The target was the UPF0102 protein EIZ39_02500 from Bacillota: MSSVQRGRYGEDTAVRFLQDRDYLILDRNVRLLRYEVDVVAQKDNTIIFIEIKARTNEGFGKGVEYVTVAKQKKLIRTACLYLKQHSLEHYLIRFDVISITLDSTNGTAKKIEHYINAFEVG

The starting binder was a nanobody (VHH): DVQLVESGGGLVNPGGSLRLSCAASGRTFSKKLMGWFRQAPGKEREFVVAIRPMGVKLDAVSLEGRFTISRDNAKNTVYLQINSLRPEDTAVYYCASMREINLSKYDKPSAYNYWGQGTLVTVSS

Computed backbone of the complex, before any changes:
Amino acid sequence: MSSVQRGRYGEDTAVRFLQDRDYLILDRNVRLLRYEVDVVAQKDNTIIFIEIKARTNEGFGKGVEYVTVAKQKKLIRTACLYLKQHSLEHYLIRFDVISITLDSTNGTAKKIEHYINAFEVG
Amino acid sequence: DVQLVESGGGLVNPGGSLRLSCAASGRTFSKKLMGWFRQAPGKEREFVVAIRPMGVKLDAVSLEGRFTISRDNAKNTVYLQINSLRPEDTAVYYCASMREINLSKYDKPSAYNYWGQGTLVTVSS
Repeated sequence: MSSVQRGRYGEDTAVRFLQDRDYLILDRNVRLLRYEVDVVAQKDNTIIFIEIKARTNEGFGKGVEYVTVAKQKKLIRTACLYLKQHSLEHYLIRFDVISITLDSTNGTAKKIEHYINAFEVG
Repeated sequence: DVQLVESGGGLVNPGGSLRLSCAASGRTFSKKLMGWFRQAPGKEREFVVAIRPMGVKLDAVSLEGRFTISRDNAKNTVYLQINSLRPEDTAVYYCASMREINLSKYDKPSAYNYWGQGTLVTVSS
């Protein structure tokens, strides 16, 4: 499985995981200005901006999962623009990370971790 | 797997109004983004308006708000109210739906997976 196929599979896996948990997917791969959000979803009165990380397992730990401060600022700016463009300003917002560990031999998901509220907005 | 059937087209005088209906089959209508497109002879399909599952509409700017979309989830039906009709509004009007919502591409025909067969609106000169 190529790196492109792994990325697409990971994103599709994350979307299915969210849909099974009553999230409504609103968008994927949103590009605004020069920033990208992997998935935008809604649950109840909250719009959730989601970063998806799909990796093959090789004994990680340190640094995995966390979105850098620079990335957080980019995501917040992108989220604000998205909300304005789609008249969603009255909703609560949330930023999540979904980490998917893939089996390196067959490319299927071994583990899915959903980090709700991966960082705070001010 | 959604079937979409438009109705309500016909001949109208300039300045008149018309209401189109789109009956949808399928289990997940309430979760679908629904859109209306139109196609005049010899032209490409043009976005008219769309409505999100949350009920908020997404307009084509060039149509000056003369087109209003609404949905009735209990009847699996989407409506297009067309006001102040002009001869240039003459076209086949199509109802369309996305398999998966894509708000970034709501005005692109390529983002819609299911299409009705269309209903003709003719505005007399």

The site comprised target strand residues L24 to R28, V30 and Q42, helix residues Y82, Q85 and H86, and loop residues S87, L88 and Y91. Numbering is sequential along each chain and follows no antibody scheme. All structures and binding outcomes were computed, not measured.

## Mutant 1: S110E

Binder S110 lay in CDR3, with no assignable contacts because the starting design could not be placed reliably on the target. Under S110E, predicted binding was essentially unaffected. Placement remained uncertain, and the change was not kept.

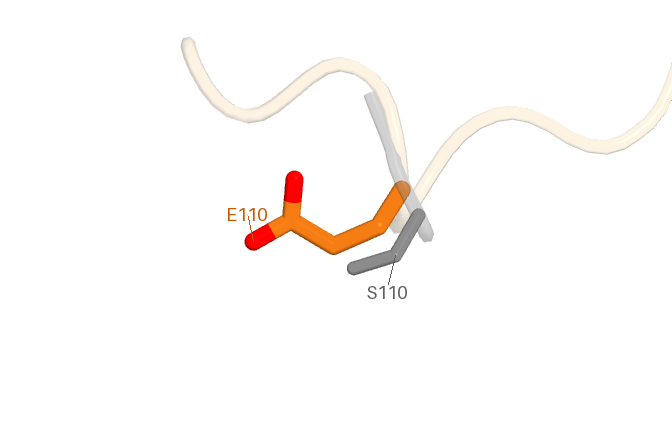
S110E is shown with the old side chain gray and the new one orange; target residues, blue in the close-ups, are too distant to appear here. Here and below, any dashes link polar atoms that lie close in one sampled model; a bond that most other predictions lack is treated as absent in the text.

## Mutant 2: L103V and S104D

These adjacent CDR3 residues had no established partners. Given L103V and S104D, the binder was expected to bind worse than the starting design. The mutant, with a shorter aliphatic side chain and an added negative charge, had no dependable pose to explain why.

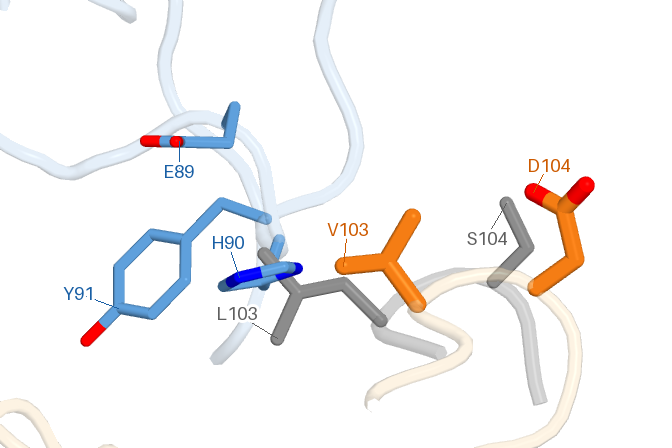
L103V and S104D are shown with target E89, H90 and Y91, the old binder superposed on the new pose.

## Mutant 3: I101Y and S104K

The contacts of CDR3 residues I101 and S104 were unknown. Carrying I101Y and S104K, which added an aromatic ring and a positive charge, the binder was impaired in predicted binding. Its placement was too uncertain to suggest a cause.

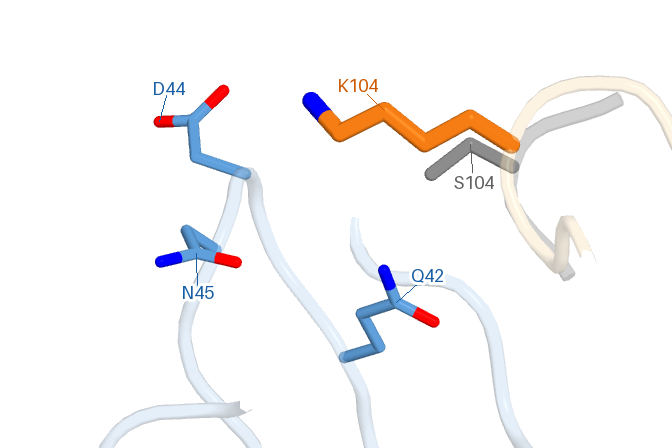
S104K is shown with target Q42, D44 and N45, the old binder superposed on the new pose.

## Mutant 4: P53F and S104N

Neither P53 in CDR2 nor S104 in CDR3 had defined contacts. Under P53F and S104N, modelled binding was worse than at the start. The pose stayed unresolved; losing proline may have loosened CDR2, but that change was not isolated.

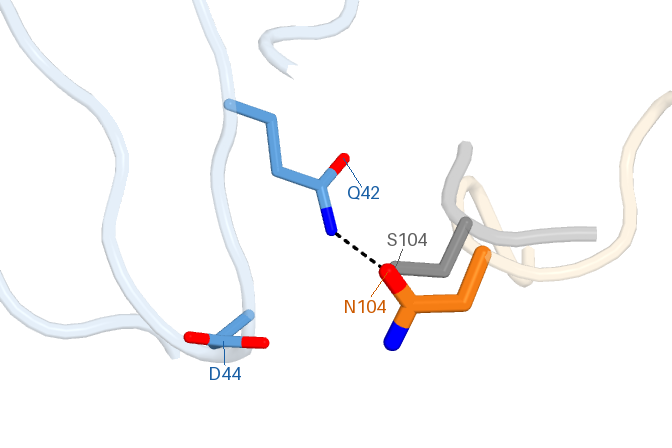
S104N is shown with target Q42 and D44, the old binder superposed on the new pose.

## Mutant 5: L103I

L103I moved the branch point of a CDR3 side chain whose partners were undetermined. With this change, the binder was expected to bind worse. No reliable contacts emerged, but the similar hydrophobicity of the two residues suggested that shape mattered here.

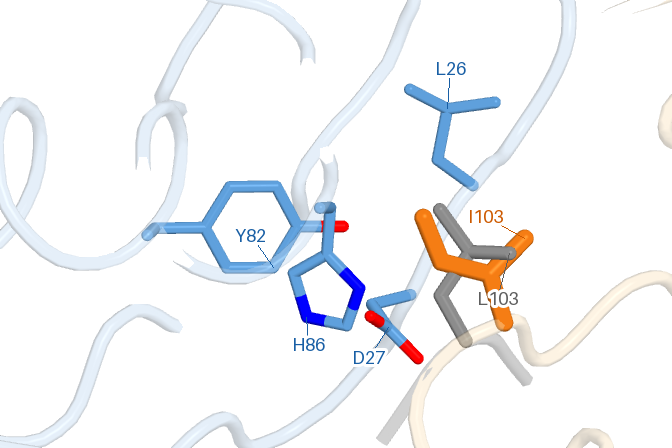
L103I is shown with target L26, D27, Y82 and H86.

## Mutant 6: I101P and S104Y

CDR3 residues I101 and S104 still lacked assigned partners. Carrying I101P and S104Y, the binder was computed to bind less well than the starting design. Proline restricts the backbone and tyrosine adds bulk, but no trustworthy pose linked either to the loss.

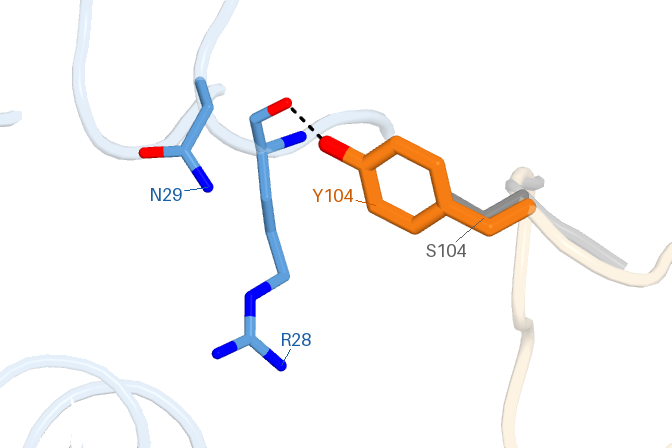
S104Y is shown with target R28 and N29, the old binder superposed on the new pose.

## Mutant 7: R52K and E100D

R52 in CDR2 and E100 in CDR3 had no known contacts. Under R52K and E100D, predicted binding was worse, and placement remained doubtful. Both charges were preserved, so side-chain reach or geometry may have mattered.

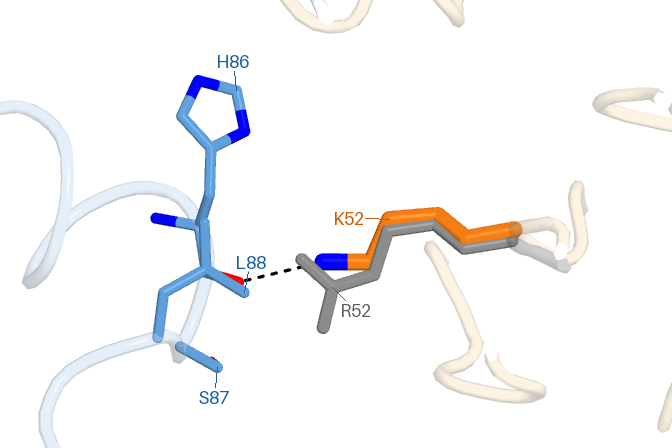
R52K is shown with target H86, S87 and L88.

## Mutant 8: K31M and N102T

The partners of K31 in CDR1 and N102 in CDR3 were undefined. Given K31M and N102T, the binder was expected to bind worse. No dependable structure explained this, and the starting design remained the best so far.

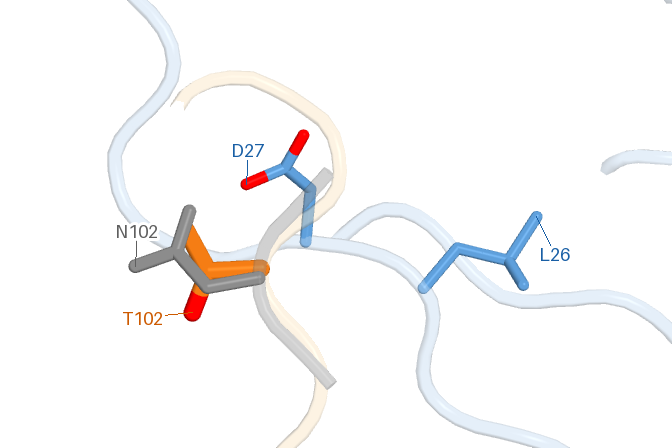
N102T is shown with target L26 and D27.

## Mutant 9: T28N and Y106R

T28 in CDR1 and Y106 in CDR3 likewise had no assignable contacts. Carrying T28N and Y106R, the binder was greatly improved in predicted binding and took up a defined pose. Its R106 hydrogen-bonded to target H86 and the backbone of target Q85, whereas N28 made no consistent contact. Arginine's long, hydrogen-donating side chain plausibly anchored CDR3 at the end of the helix, although the changes were not tested separately. Both were carried forward.

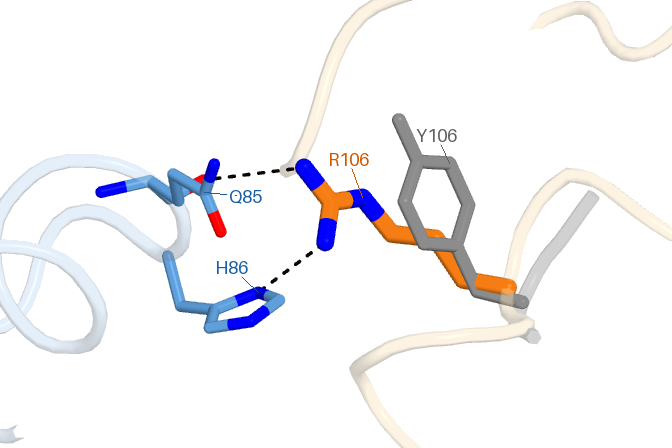
Y106R is shown with target Q85 and H86.

## Mutant 10: R52S and R106F

In CDR2, R52 hydrogen-bonded to the target S87 backbone and rested against target L88, while R106 in CDR3 held target Q85 and H86. Under R52S and R106F, predicted binding was far worse than for the best design so far. The defined pose disappeared, perhaps because serine lacked arginine's reach and the phenylalanine ring could not replace its hydrogen bonds.

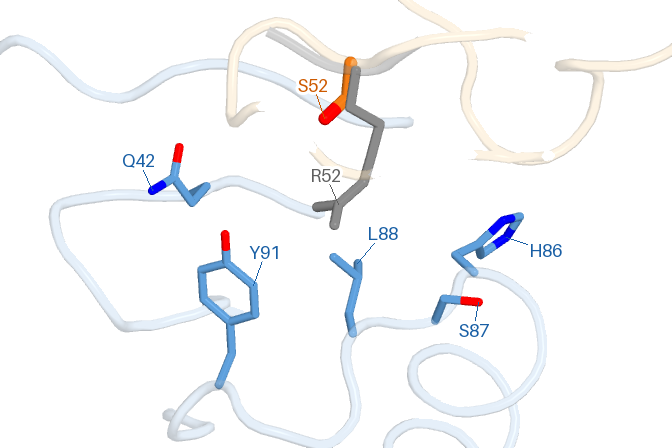
R52S is shown with target Q42, H86, S87, L88 and Y91.

## Mutant 11: P53M and V56I

In CDR2, P53 lay against target L24, and V56 grazed target S87. Given P53M and V56I, the binder was expected to bind far worse. Neither new residue kept a stable contact. Binder R52 exchanged target S87 and L88 for a hydrogen bond to Q42, and binder R106 gained packing against target H86. The larger side chains, or the loss of proline's rigidity, may have displaced CDR2.

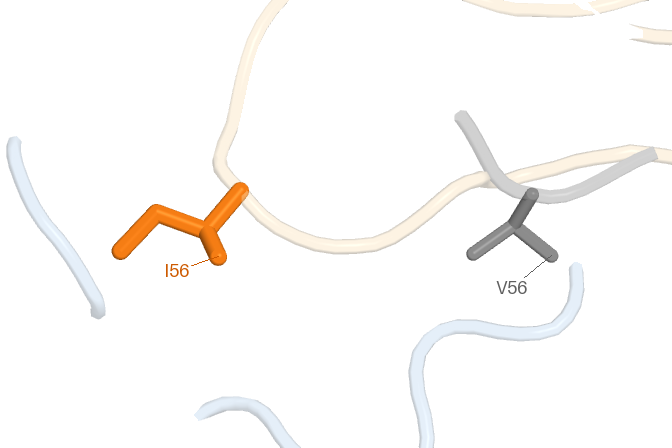
V56I is shown with the old binder superposed on the new pose and no target residue near enough to draw.

## Mutant 12: N102D and L103T

In CDR3, N102 lightly touched target L26 and D27. Binder L103 paired its backbone with that of target L26, made another backbone hydrogen bond to D27, and nestled against L26 and H86. Carrying N102D and L103T, the binder was severely impaired in predicted binding and could no longer be placed reliably. Repulsion from target D27, loss of leucine's hydrophobic packing, or both may have been responsible.

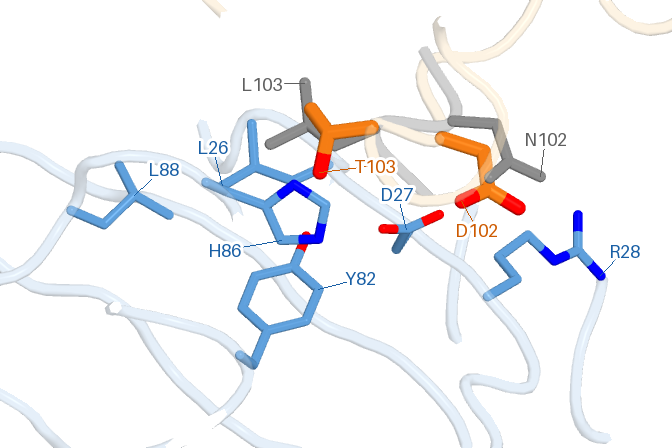
N102D and L103T are shown with target L26, D27, R28, Y82, H86 and L88, the mutant superposed on the earlier pose.

## Mutant 13: S104N

S104 in CDR3 hydrogen-bonded to target D27 through both backbone and side chain. Under S104N, modelled binding was worse. Asparagine retained the backbone bond, but its side chain merely leaned on D27. The short serine hydroxyl probably met this carboxylate with better geometry.

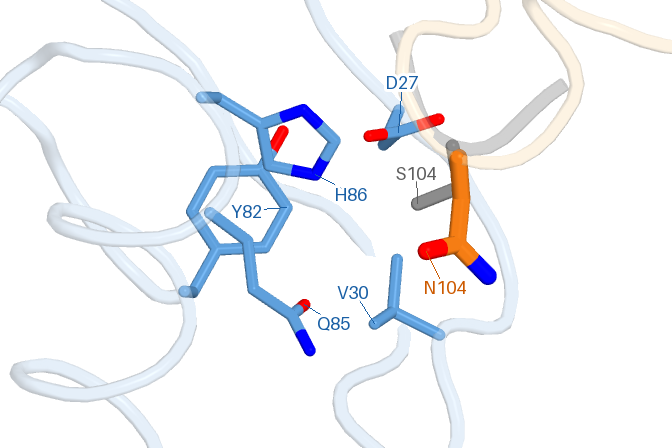
S104N is shown with target D27, V30, Y82, Q85 and H86.

## Mutant 14: L58I and I101W

L58 in CDR2 contacted target H86, and I101 in CDR3 covered target L24 and L26. Given L58I and I101W, the binder was expected to bind far worse, leaving mutant 9 the best design so far. The pose became uncertain. Tryptophan may have been too large for the leucine patch, or isoleucine poorly shaped for H86.

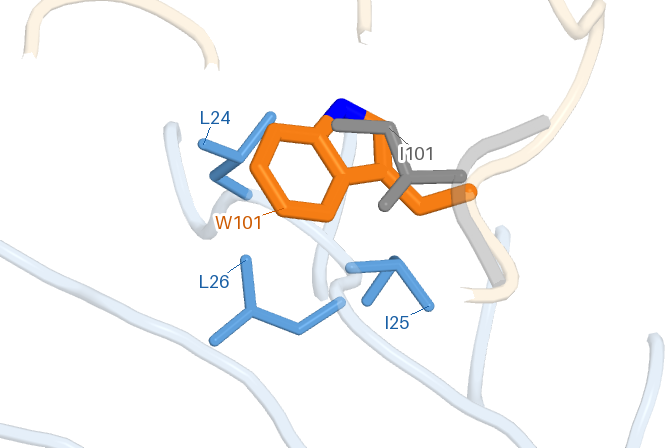
I101W is shown with target L24, I25 and L26.

## Mutant 15: M54F and L58Y

In CDR2, M54 only brushed target Q42 and Y91, while L58 sat against target H86. Carrying M54F and L58Y, the binder was improved in predicted binding. Its F54 packed against target L24 and Q42, and Y58 kept the H86 contact while adding a hydrogen bond to that residue's backbone. Binder R52 left target S87 and L88 to hydrogen-bond with Q42. Broader aromatic packing and the added hydroxyl could each have contributed, and both changes were kept.

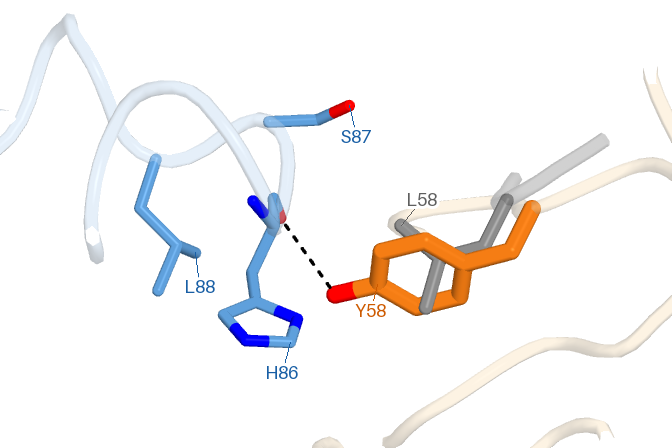
L58Y is shown with target H86, S87 and L88.

## Mutant 16: R52L

R52 in CDR2 now lay against target L26 and hydrogen-bonded to target Q42. Under R52L, predicted binding was far better than for mutant 15, and the change was kept. L52 itself only skimmed L26, and binder R106 lost its bond to the target Q85 backbone, but binder F54 gained contacts with target L26, L88 and Y91. The benefit was probably indirect, with a smaller, uncharged neighbour letting the ring settle into the hydrophobic patch.

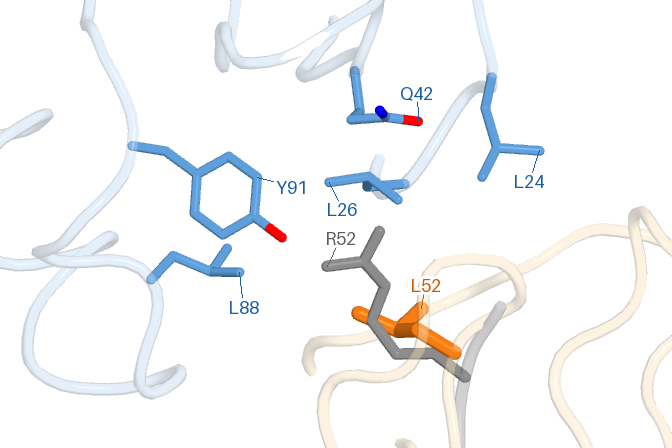
R52L is shown with target L24, L26, Q42, L88 and Y91.

## Mutant 17: Y58F and L103F

Y58 in CDR2 rested on target H86 and bonded to its backbone, while L103 in CDR3 engaged target L26, D27 and H86. Given Y58F and L103F, the binder was expected to bind worse than the best design so far. Its F58 touched target H86 and S87 without the hydrogen bond, and F103 reproduced leucine's contacts. The missing hydroxyl was a plausible cause, though a poorer fit at position 103 could not be excluded.

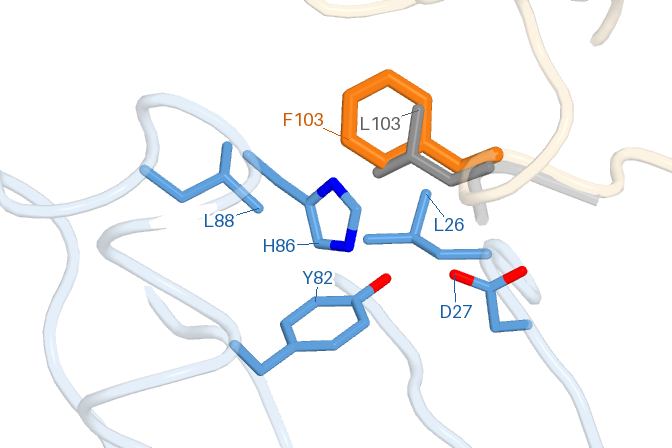
L103F is shown with target L26, D27, Y82, H86 and L88.

## Final design and target preferences

The best design overall was mutant 16, which carried T28N, R52L, M54F, L58Y and Y106R. It had a confidently modelled interface and far better predicted binding than the starting design.

Its sequence was: DVQLVESGGGLVNPGGSLRLSCAASGRNFSKKLMGWFRQAPGKEREFVVAILPFGVKYDAVSLEGRFTISRDNAKNTVYLQINSLRPEDTAVYYCASMREINLSKRDKPSAYNYWGQGTLVTVSS

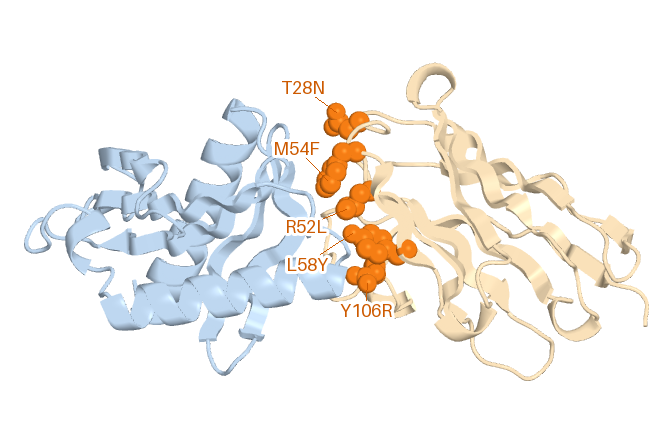
The final complex is shown with the target pale blue, the binder pale orange and the side chains that differ from the start as orange spheres.

In CDR2, the predictions favored an aromatic F54 spanning target L24, L26, Q42, L88 and Y91, with leucine rather than arginine beside it at position 52. The compact, nonpolar P53 and V56 of the binder flanked this ring, the first on target L24 and the second on L88 and Y91. Long hydrogen-bond donors at binder positions 58 and 106, tyrosine and arginine respectively, engaged target H86, although neither was tested alone.

In CDR3, the favored design set acidic E100 in a salt bridge with target R28 and aliphatic I101 over target L24 and L26. Binder L103 combined hydrophobic packing with backbone pairing to the target strand, and the small hydroxyl of S104 held target D27. The predictions disfavored isoleucine at binder position 103 and asparagine at 104. Every paired change that replaced P53, V56 or any binder residue from E100 to S104 also fared worse, which argued for leaving those positions intact.